# Design review: an antibody Fv against UPF0297 protein SERP1181

Target, UPF0297 protein SERP1181: MENFDKTMKFSYEEIPKEDVKSVLQNVHRTLEERGYNAVNQIVGYLLSGDPAYIPRQNEARNQIRHIDRDVIMEELVSNYLKESKN

Starting Fv, numbered sequentially along each chain: VH: EVQLVQSGAEVKKPGASVKVSCKASGYDFLDASLHWVRQAPGQGLEWIGGINPYYGEAKYRQKFQGRVTMTADTSTSTVYMELSSLRSEDTAVYYCARLWPGEEEETPGRAFDVWGQGTLVTVSS VL: DVQVTQSPSSLSASVGDRVTITCRSSQSQEDFLGLNYLSWYLHKPGKAPQLLIYETSIRASGVPDRFSGSGSGTDFTLTISSLQPEDFATYYCMQFTLYTSTFGQGTKVEIK

A model of the two together, with the target as the first chain:
């Protein structure tokens, strides 16, 4: 019988940069709704790898941890450097 | 019920290694890091390090770097701490502790909410 | 590395006394991104430590009202408003920073 875990992991790894933006938008909204500083909590997660920096509400924790942290950081750095050019 | 159950007491000679286990139950093992804290006789609590079971990534207090290794086995929901090159000063009770993953709607304040029962490791000649 | 110092190292008190323990951290809670967290623990011989206070002032579930925490920046206080027989124990503060956890040296509260 095919393994549910294998299918899920493969599927998430096939969905790159657009998924990062939508996930970060959901995580940001979820944190702001709860009165947290969203940037601080997201940075805490990225630096530590501890998913508890992100609440479980709105699937925020589950969504962000299914994207490799280095993929998230690459997307953020790339977008920042593109926007910083004249 | 959230529980952390540790392996039994160990007696070791100087220079040996010890591997202590901590089996977690009652929560999603991947949601929280597990940390190791020890107390030597007559001493206070001392943090050793912690492991994020989702990535298998560990961070250690600098004084233990090179002597400690933490691993996680997601199939058994178990974390291991191995301490090598044992000295008499390593005689202590070793606790595993969960860094609280929070309730549904909150990010917790990064505190150890659930502790294992402790494992006595005795290092003697 | 974060350093955490408690005061006093021990004290003697009677049931009903008000007890105050202080904790000072080398790294401010308002430093870089506010990712520094302070908590308090009770520890009795032969038992695992027990969480009392997290995020400086929030009581953990089941912790009696006589325990309160306060502080900001580098200076933090645990107060037991009316000491009970079960409160004779060693108390620890702990600061969690993104990369490390550091316990204070502990404060032993003994019966007078």
């Amino acid at each position: 019988m095919e393994n549910f875990d294998k299918t899920m992991k493969f599927s998430y790894e096939e969905i790159p940069k657009e998924d990062v933006k939508s996930v970060l938008q959901n995580v940001h909204r979820t944190l702001e709704e709860r009165g947290y500083n969203a940037v601080n909590q997201i940075v805490g997660y990225l630096l530590s790898g501890d998913p508890a920096y992100i609440p479980r509400q709105n699937e925020a924790r589950n969504q962000i941890r299914h994207i490799d942290r280095d993929v998230i950081m690459e997307e953020l750095v790339s977008n920042y450097l593109k926007e910083s050019k004249n | 019920e959230v529980q952390l159950v540790q392996s039994g007491a160990e007696v070791k000679k100087p220079g040996a290694s010890v591997k202590v286990s901590c089996k977690a139950s009652g929560y999603d093992f991947l949601d929280a890091s597990l940390h190791w804290v020890r107390q030597a006789p007559g001493q206070g609590l001392e943090w050793i390090g912690g492991i994020n079971p989702y990535y298998g990534e560990a961070k250690y207090r600098q004084k233990f770097q090179g002597r400690v290794t933490m691993t996680a086995d997601t199939s058994t929901s178990t974390v291991y701490m191995e301490l090598s090159s044992l000295r008499s000063e390593d005689t202590a009770v070793y606790y595993c502790a969960r860094l609280w993953p929070g309730e549904e709607e909150e990010t917790p304040g990064r505190a150890f909410d659930v502790w294992g029962q402790g494992t006595l490791v005795t290092v003697s000649s | 590395d974060v350093q955490v110092t408690q005061s006093p190292s021990s004290l003697s008190a009677s049931v009903g006394d008000r007890v105050t323990i202080t904790c000072r951290s080398s790294q401010s809670q308002e430093d870089f991104l506010g990712l520094n967290y302070l908590s308090w623990y009770l520890h009795k011989p032969g038992k695992a430590p027990q969480l009392l206070i997290y995020e400086t002032s929030i009581r953990a579930s089941g912790v009696p009202d006589r325990f309160s925490g306060s502080g900001s920046g580098t200076d933090f206080t645990l107060t037991i408003s009316s000491l009970q027989p079960e409160d004779f124990a060693t108390y620890y503060c702990m600061q969690f920073t993104l990369y490390t956890s550091t316990f204070g040296q502990g404060t032993k509260v003994e019966i007078k």

Every structure and binding outcome here came from prediction, and nothing was measured.

## CDR-H3 and the target surface around Y36

The first variant was HC E105->D (HC and LC mark the binder's heavy and light chains; unmarked residues are the target's). The glutamate had rested against R34. Predicted affinity seemed about the same as that of the starting design, which remained the reference. The aspartate added a salt bridge and a backbone hydrogen bond to R34 and touched Q57, without evident benefit.

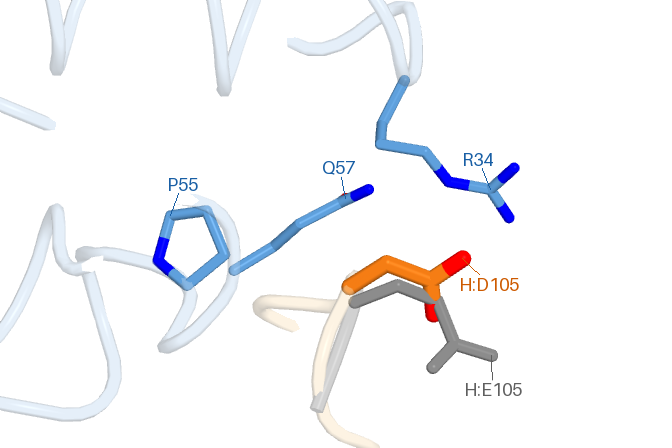
HC E105->D beside R34, P55 and Q57, with the old side chain gray, the new one orange and target residues blue. The close-ups each come from a single predicted structure, whose polar contacts are dashed; the text follows the consensus of the predictions, so the two can differ.

HC T107->W replaced a threonine that hydrogen-bonded to Y36 and Q41 and lay against Y36, Y53, I54 and P55. The prediction was a probable wash, and the mutation was dropped. Tryptophan extended the packing to L31 but lost both hydrogen bonds, perhaps an even trade.

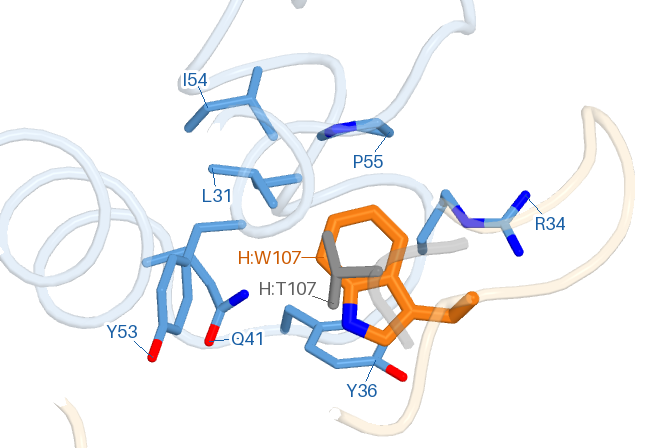
HC T107->W among L31, Y36, Q41 and Y53.

In HC L99->N/P101->N/E103->W/E106->Y, only the proline had made a firm contact, a backbone hydrogen bond to R61. Relative to the reference, the modelled interaction was far weaker. No reliable pose emerged to show why.

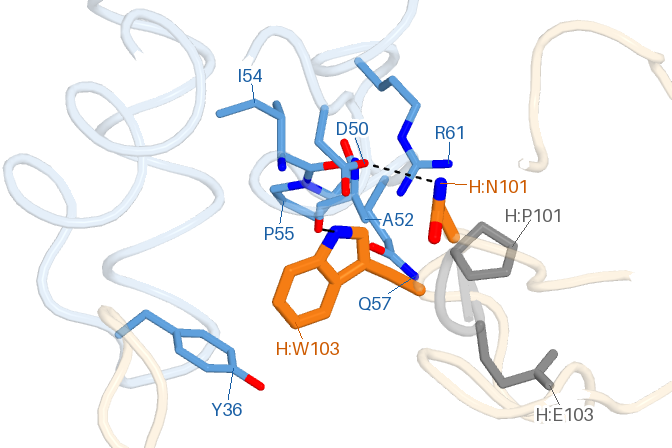
HC E103->W and HC P101->N near P55, Q57 and R61.

## CDR-H2, CDR-H3 and the target's arginines

HC Y55->F/W100->D/P108->V/R110->L removed the tyrosine's hydrogen bond to Y45 and the arginine's salt bridge to D50; the tryptophan and proline had made little or no contact. In silico, affinity improved, and this variant became the reference. HC D100 formed salt bridges with R56 and R61, while HC V108 settled against Y36, Y53 and I54 and bonded to Y36 through its backbone. HC F55 stayed on R69, and HC L110 on A52 and Y53. Better charge pairing and nonpolar packing probably helped, though no mutation could be credited alone.

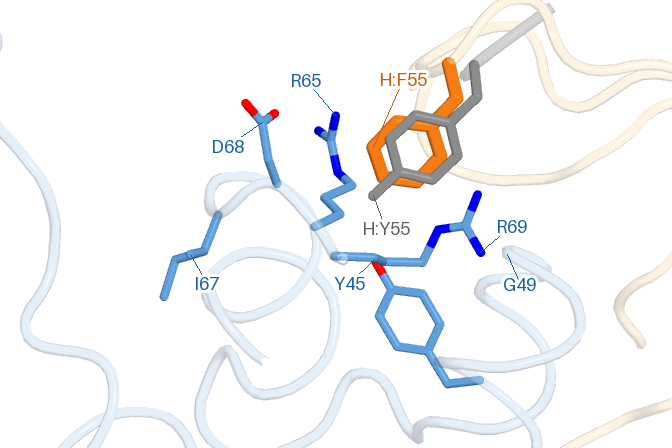
HC Y55->F near Y45, G49 and R69.

Next came HC K59->F/R98->W/D100->Q with LC L98->T. In that order, the old residues had touched S48, sat near the like-charged R56, paired with R56 and R61, and lain against G44 and Y53. The result was weaker predicted binding. HC Q100 made neither salt bridge, and HC D31 lost its own to R56, which probably outweighed any relief from removing HC R98.

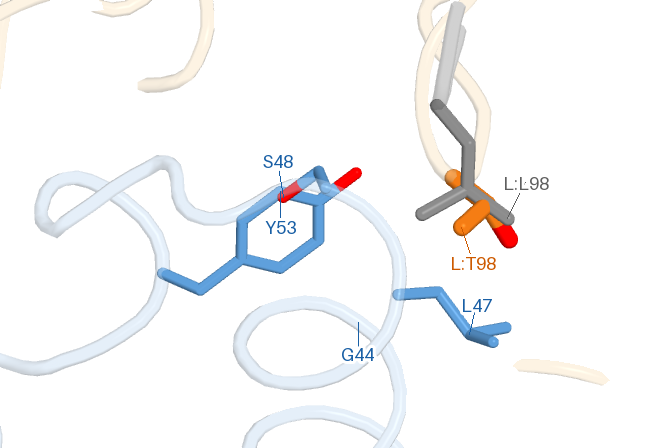
LC L98->T among G44, L47, S48 and Y53.

HC F55->Y/L99->W with LC Y99->W altered contacts with R69, A52 and, marginally, L47. The combination was predicted to weaken binding. HC Y55 and HC W99 hydrogen-bonded to Y45 and D50, but the salt bridges from HC D28 to R65 and HC D31 to R56 disappeared, suggesting that added bulk had shifted the fit.

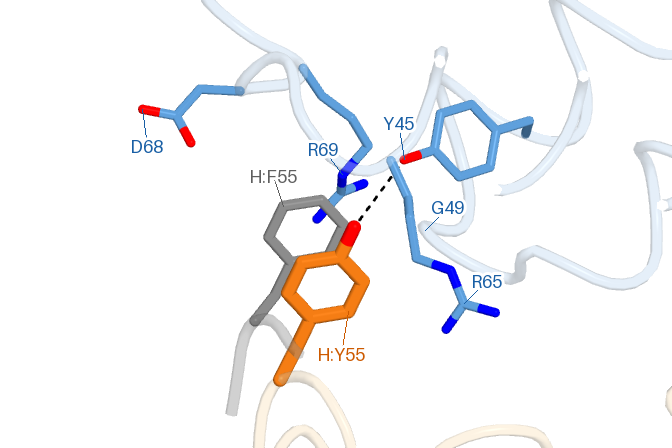
HC F55->Y near Y45, G49 and R69.

HC L30->T/F55->Y/V108->P with LC Q29->L changed two residues with little or no contact, along with the phenylalanine on R69 and the valine on Y36, Y53 and I54. Computed affinity appeared far lower than the reference's. There was no dependable pose, although proline's rigid backbone and missing amide hydrogen may have mattered.

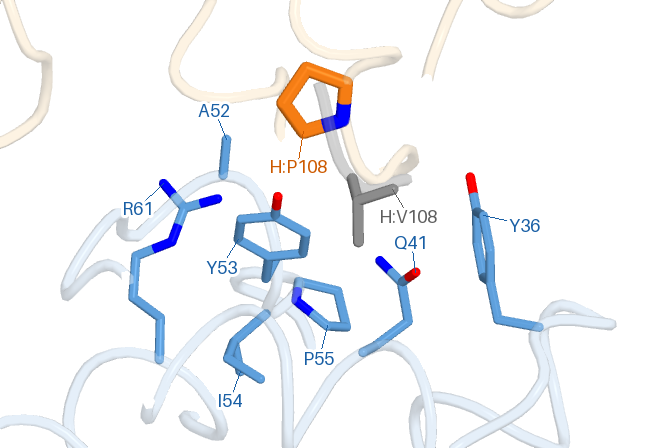
HC V108->P beside Y36, Y53 and I54.

HC E57->Q/V108->W/L110->Y replaced the acid paired with R69 and two aliphatic residues lying against Y53. The prediction was a probable impairment, and a large one. The complex could not be placed with confidence; two larger rings may have crowded Y53 while the charge pair was also lost.

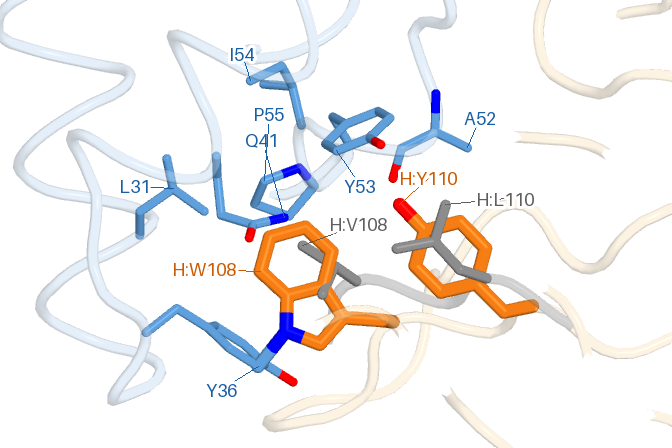
HC V108->W and HC L110->Y around Y36, A52 and Y53.

In HC L30->V/Y54->R with LC L35->V, the first leucine had grazed R65, the tyrosine had lain against R65 and bonded to its backbone, and the second leucine had touched N40, Q41 and Y53. The modelled interaction was far weaker than the reference's. With no trustworthy pose, repulsion between HC R54 and R65 remained only a plausible cause.

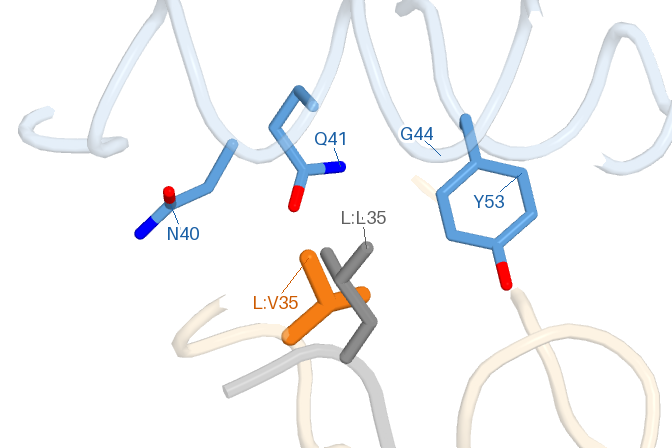
LC L35->V near N40, Q41 and Y53.

## Heavy-chain contacts around D50, R56 and R65

HC S33->R/F55->Y/L99->M/E105->Y changed residues that had, respectively, hydrogen-bonded to D50, touched R69, touched A52, and paired backbones with R56 and Q57. In silico, affinity declined. HC R33 met D50 without bonding to it, and HC Y105 made no stable contact. A new hydrogen bond from HC Y55 to R69 apparently did not compensate.

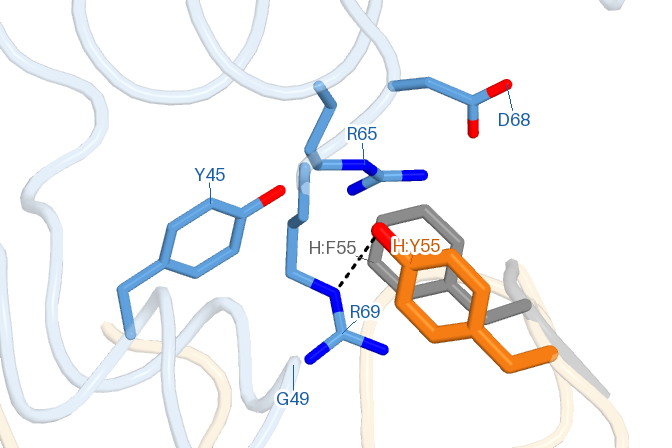
HC F55->Y beside G49, R65 and R69.

HC Y54->H exchanged the ring that lay against R65 and bonded to its backbone. It produced tighter predicted binding and became the reference. Histidine kept both contacts and added another hydrogen bond to R65, the likely source of the gain.

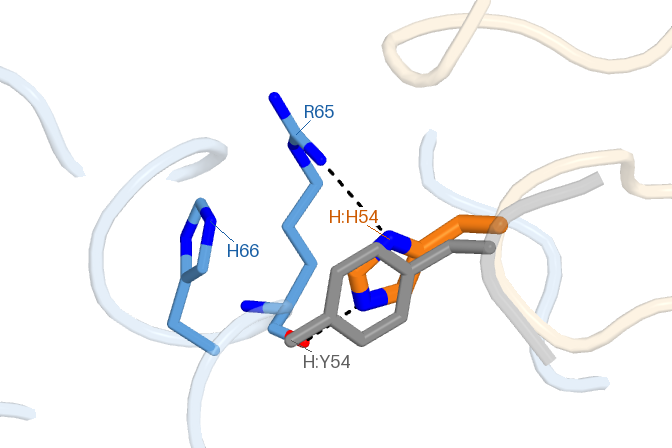
HC Y54->H beside R65 and H66.

HC S33->N/F55->M/E57->K/E106->Y replaced the serine bonded to D50, both partners of R69, and a glutamate against R34 and Q57. These mutations were predicted to weaken binding greatly. HC N33 touched D50 without the hydrogen bond, HC Y106 kept only R34, and HC M55 and HC K57 both left R69, the lysine probably through charge repulsion.

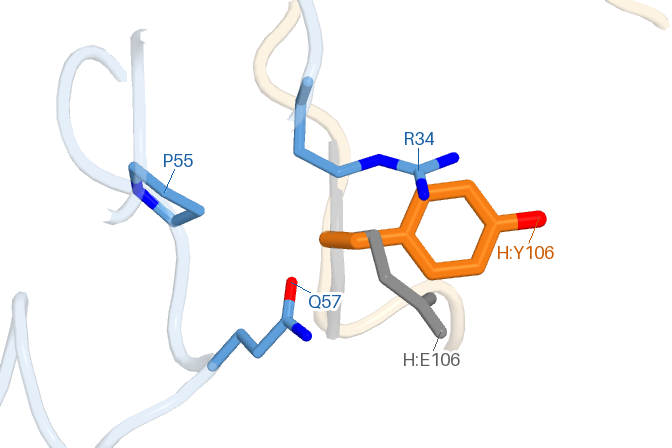
HC E106->Y near R34, P55 and Q57.

HC S33->R alone then replaced the serine hydrogen-bonded to D50. Predicted affinity seemed far lower than the reference's. Despite its opposite charge, arginine made no salt bridge with D50, and packing was lost between HC H54 and R65 and between HC L99 and A52. The site probably lacked room for a long side chain.

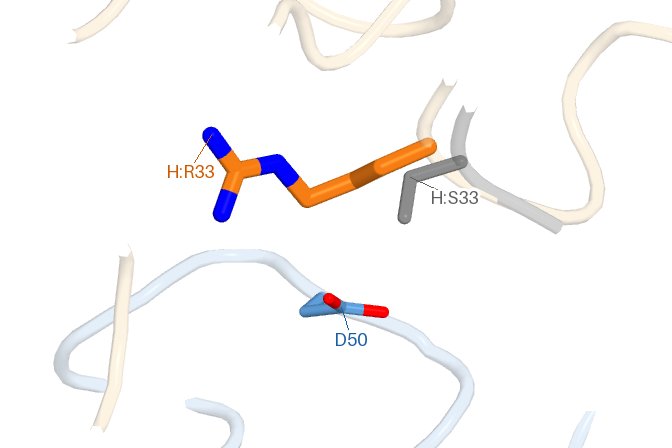
HC S33->R beside D50.

HC D100->G removed the carboxylate paired with R56 and R61. Modelling indicated a probable impairment. Glycine only brushed A52, and HC D31 lost its salt bridge to R56 and backbone bond to R61. This single mutation supported the inference that the aspartate helped anchor both arginines.

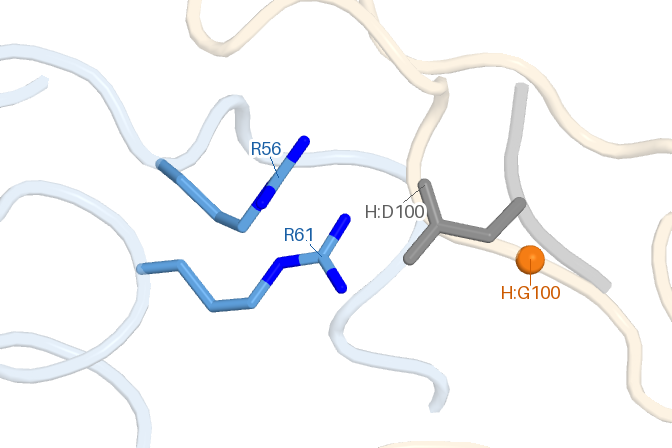
HC D100->G beside R56 and R61.

## The light chain with CDR-H3 and CDR-H1

HC E105->D/E106->D with LC F96->R shortened two acids, the first against R56 and Q57 and the second against R34 and Q57, and replaced a ring touching Y53. The predicted interaction was stronger, and this variant became the reference. HC D105 kept its backbone bonds, HC D106 gained a salt bridge to R34, and LC R96 gained one to D50. The two new charge pairs were the likeliest reason, though neither mutation behind them was tested alone.

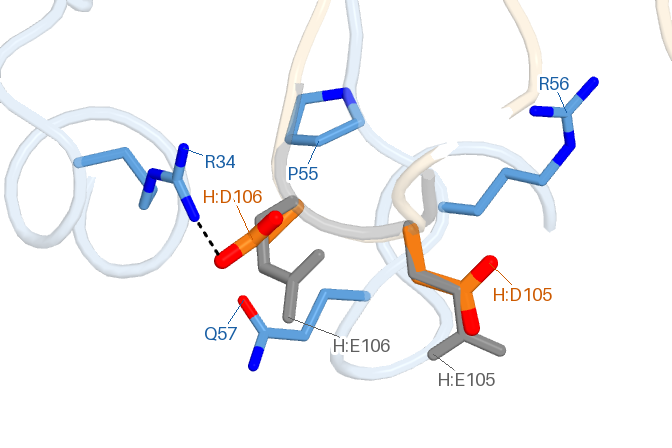
HC E105->D/E106->D near R34, R56 and Q57.

In LC F32->W/L33->Y/L98->N, the old side chains had covered V43, G44 and L47, with a backbone bond from LC L33 to N40. In silico, affinity fell sharply. LC W32 still met L47, but LC Y33 lost V43, and LC N98 traded G44 and L47 for a backbone bond to Y53. Reduced nonpolar coverage of this helix was the probable cost.

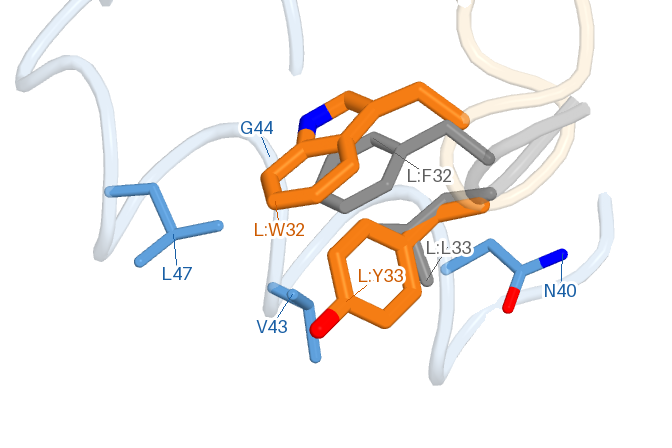
LC F32->W/L33->Y along N40, V43, G44 and L47.

HC R98->H with LC L33->W/L35->D/R96->W changed the arginine near R56, the leucines contacting N40, V43 and Y53, and the arginine paired with D50. The result was much weaker computed binding. No credible pose was found, but losing the salt bridge and putting an acid into a packed site could both have contributed.

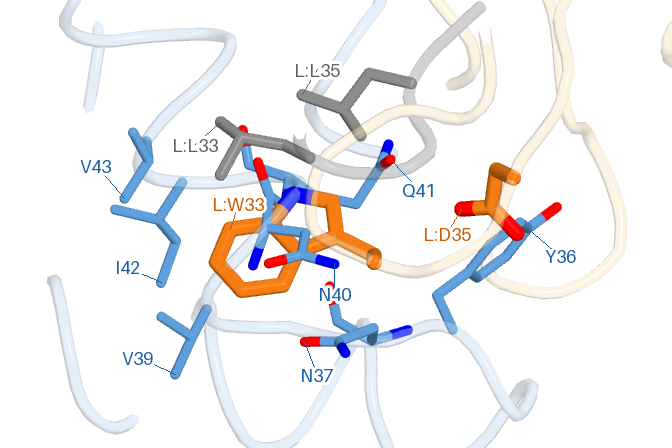
LC L33->W/L35->D, laid onto the earlier design's pose, near N40, Q41 and V43.

HC D31->Q/L99->K with LC Y99->I replaced an acid engaging R56, R61 and R65, a leucine grazing D50 and A52, and a tyrosine against L47 and S48. The set was predicted to weaken binding severely. LC I99 kept its contacts and HC K99 paired with D50, but HC Q31 held only a hydrogen bond to R61. HC D28 and HC D100 also lost bridges to R65 and R56, so disruption of the acidic network probably dominated.

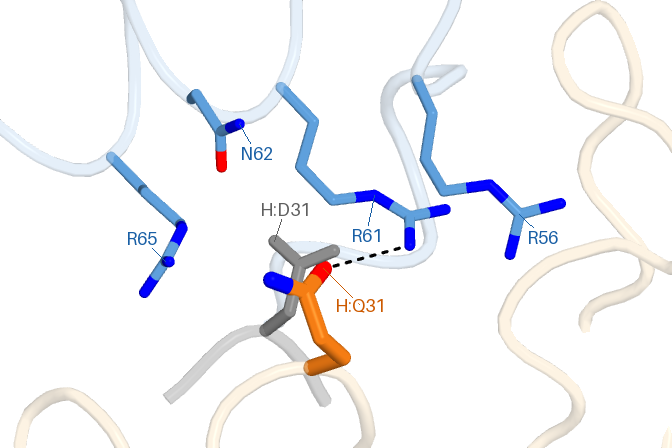
HC D31->Q among R56, R61 and R65.

## The interface as a whole

The best design carried HC Y54->H/Y55->F/W100->D/E105->D/E106->D/P108->V/R110->L and LC F96->R. It was predicted to bind far better than the start, with moderate confidence in the modelled interface.

Final Fv: VH: EVQLVQSGAEVKKPGASVKVSCKASGYDFLDASLHWVRQAPGQGLEWIGGINPHFGEAKYRQKFQGRVTMTADTSTSTVYMELSSLRSEDTAVYYCARLDPGEEDDTVGLAFDVWGQGTLVTVSS VL: DVQVTQSPSSLSASVGDRVTITCRSSQSQEDFLGLNYLSWYLHKPGKAPQLLIYETSIRASGVPDRFSGSGSGTDFTLTISSLQPEDFATYYCMQRTLYTSTFGQGTKVEIK

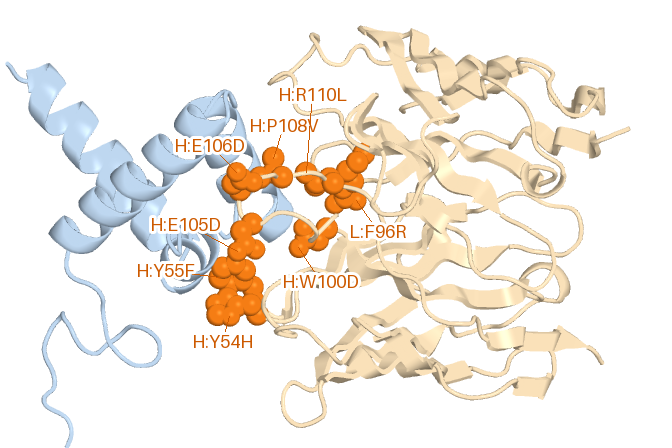
The final complex, with the target pale blue, the binder pale orange and side chains that differ from the start as orange spheres.

The predictions favored acids facing the target's arginines: HC D28, HC D31 and HC D100 at the R56, R61 and R65 cluster, HC E57 at R69, and HC D106 at R34. They also favored histidine at HC 54 against R65, and a small hydrogen-bonding serine at HC 33 against D50, with LC R96 supplying the countercharge. Single mutations supported the choices at HC 33, 54 and 100; the others rested on contacts and combined changes.

Elsewhere, the predictions favored moderate aliphatic side chains, with HC V108, HC L110 and LC L35 around Y53, and LC L33 and LC L98 along V43 to L47. Variants with large rings or polar groups at these sites fared worse, as did those restoring tyrosine in place of HC F55, though always alongside other mutations. The predictions argued most clearly against bulk at HC 33 and against neutralizing the acids that faced R56 and R61.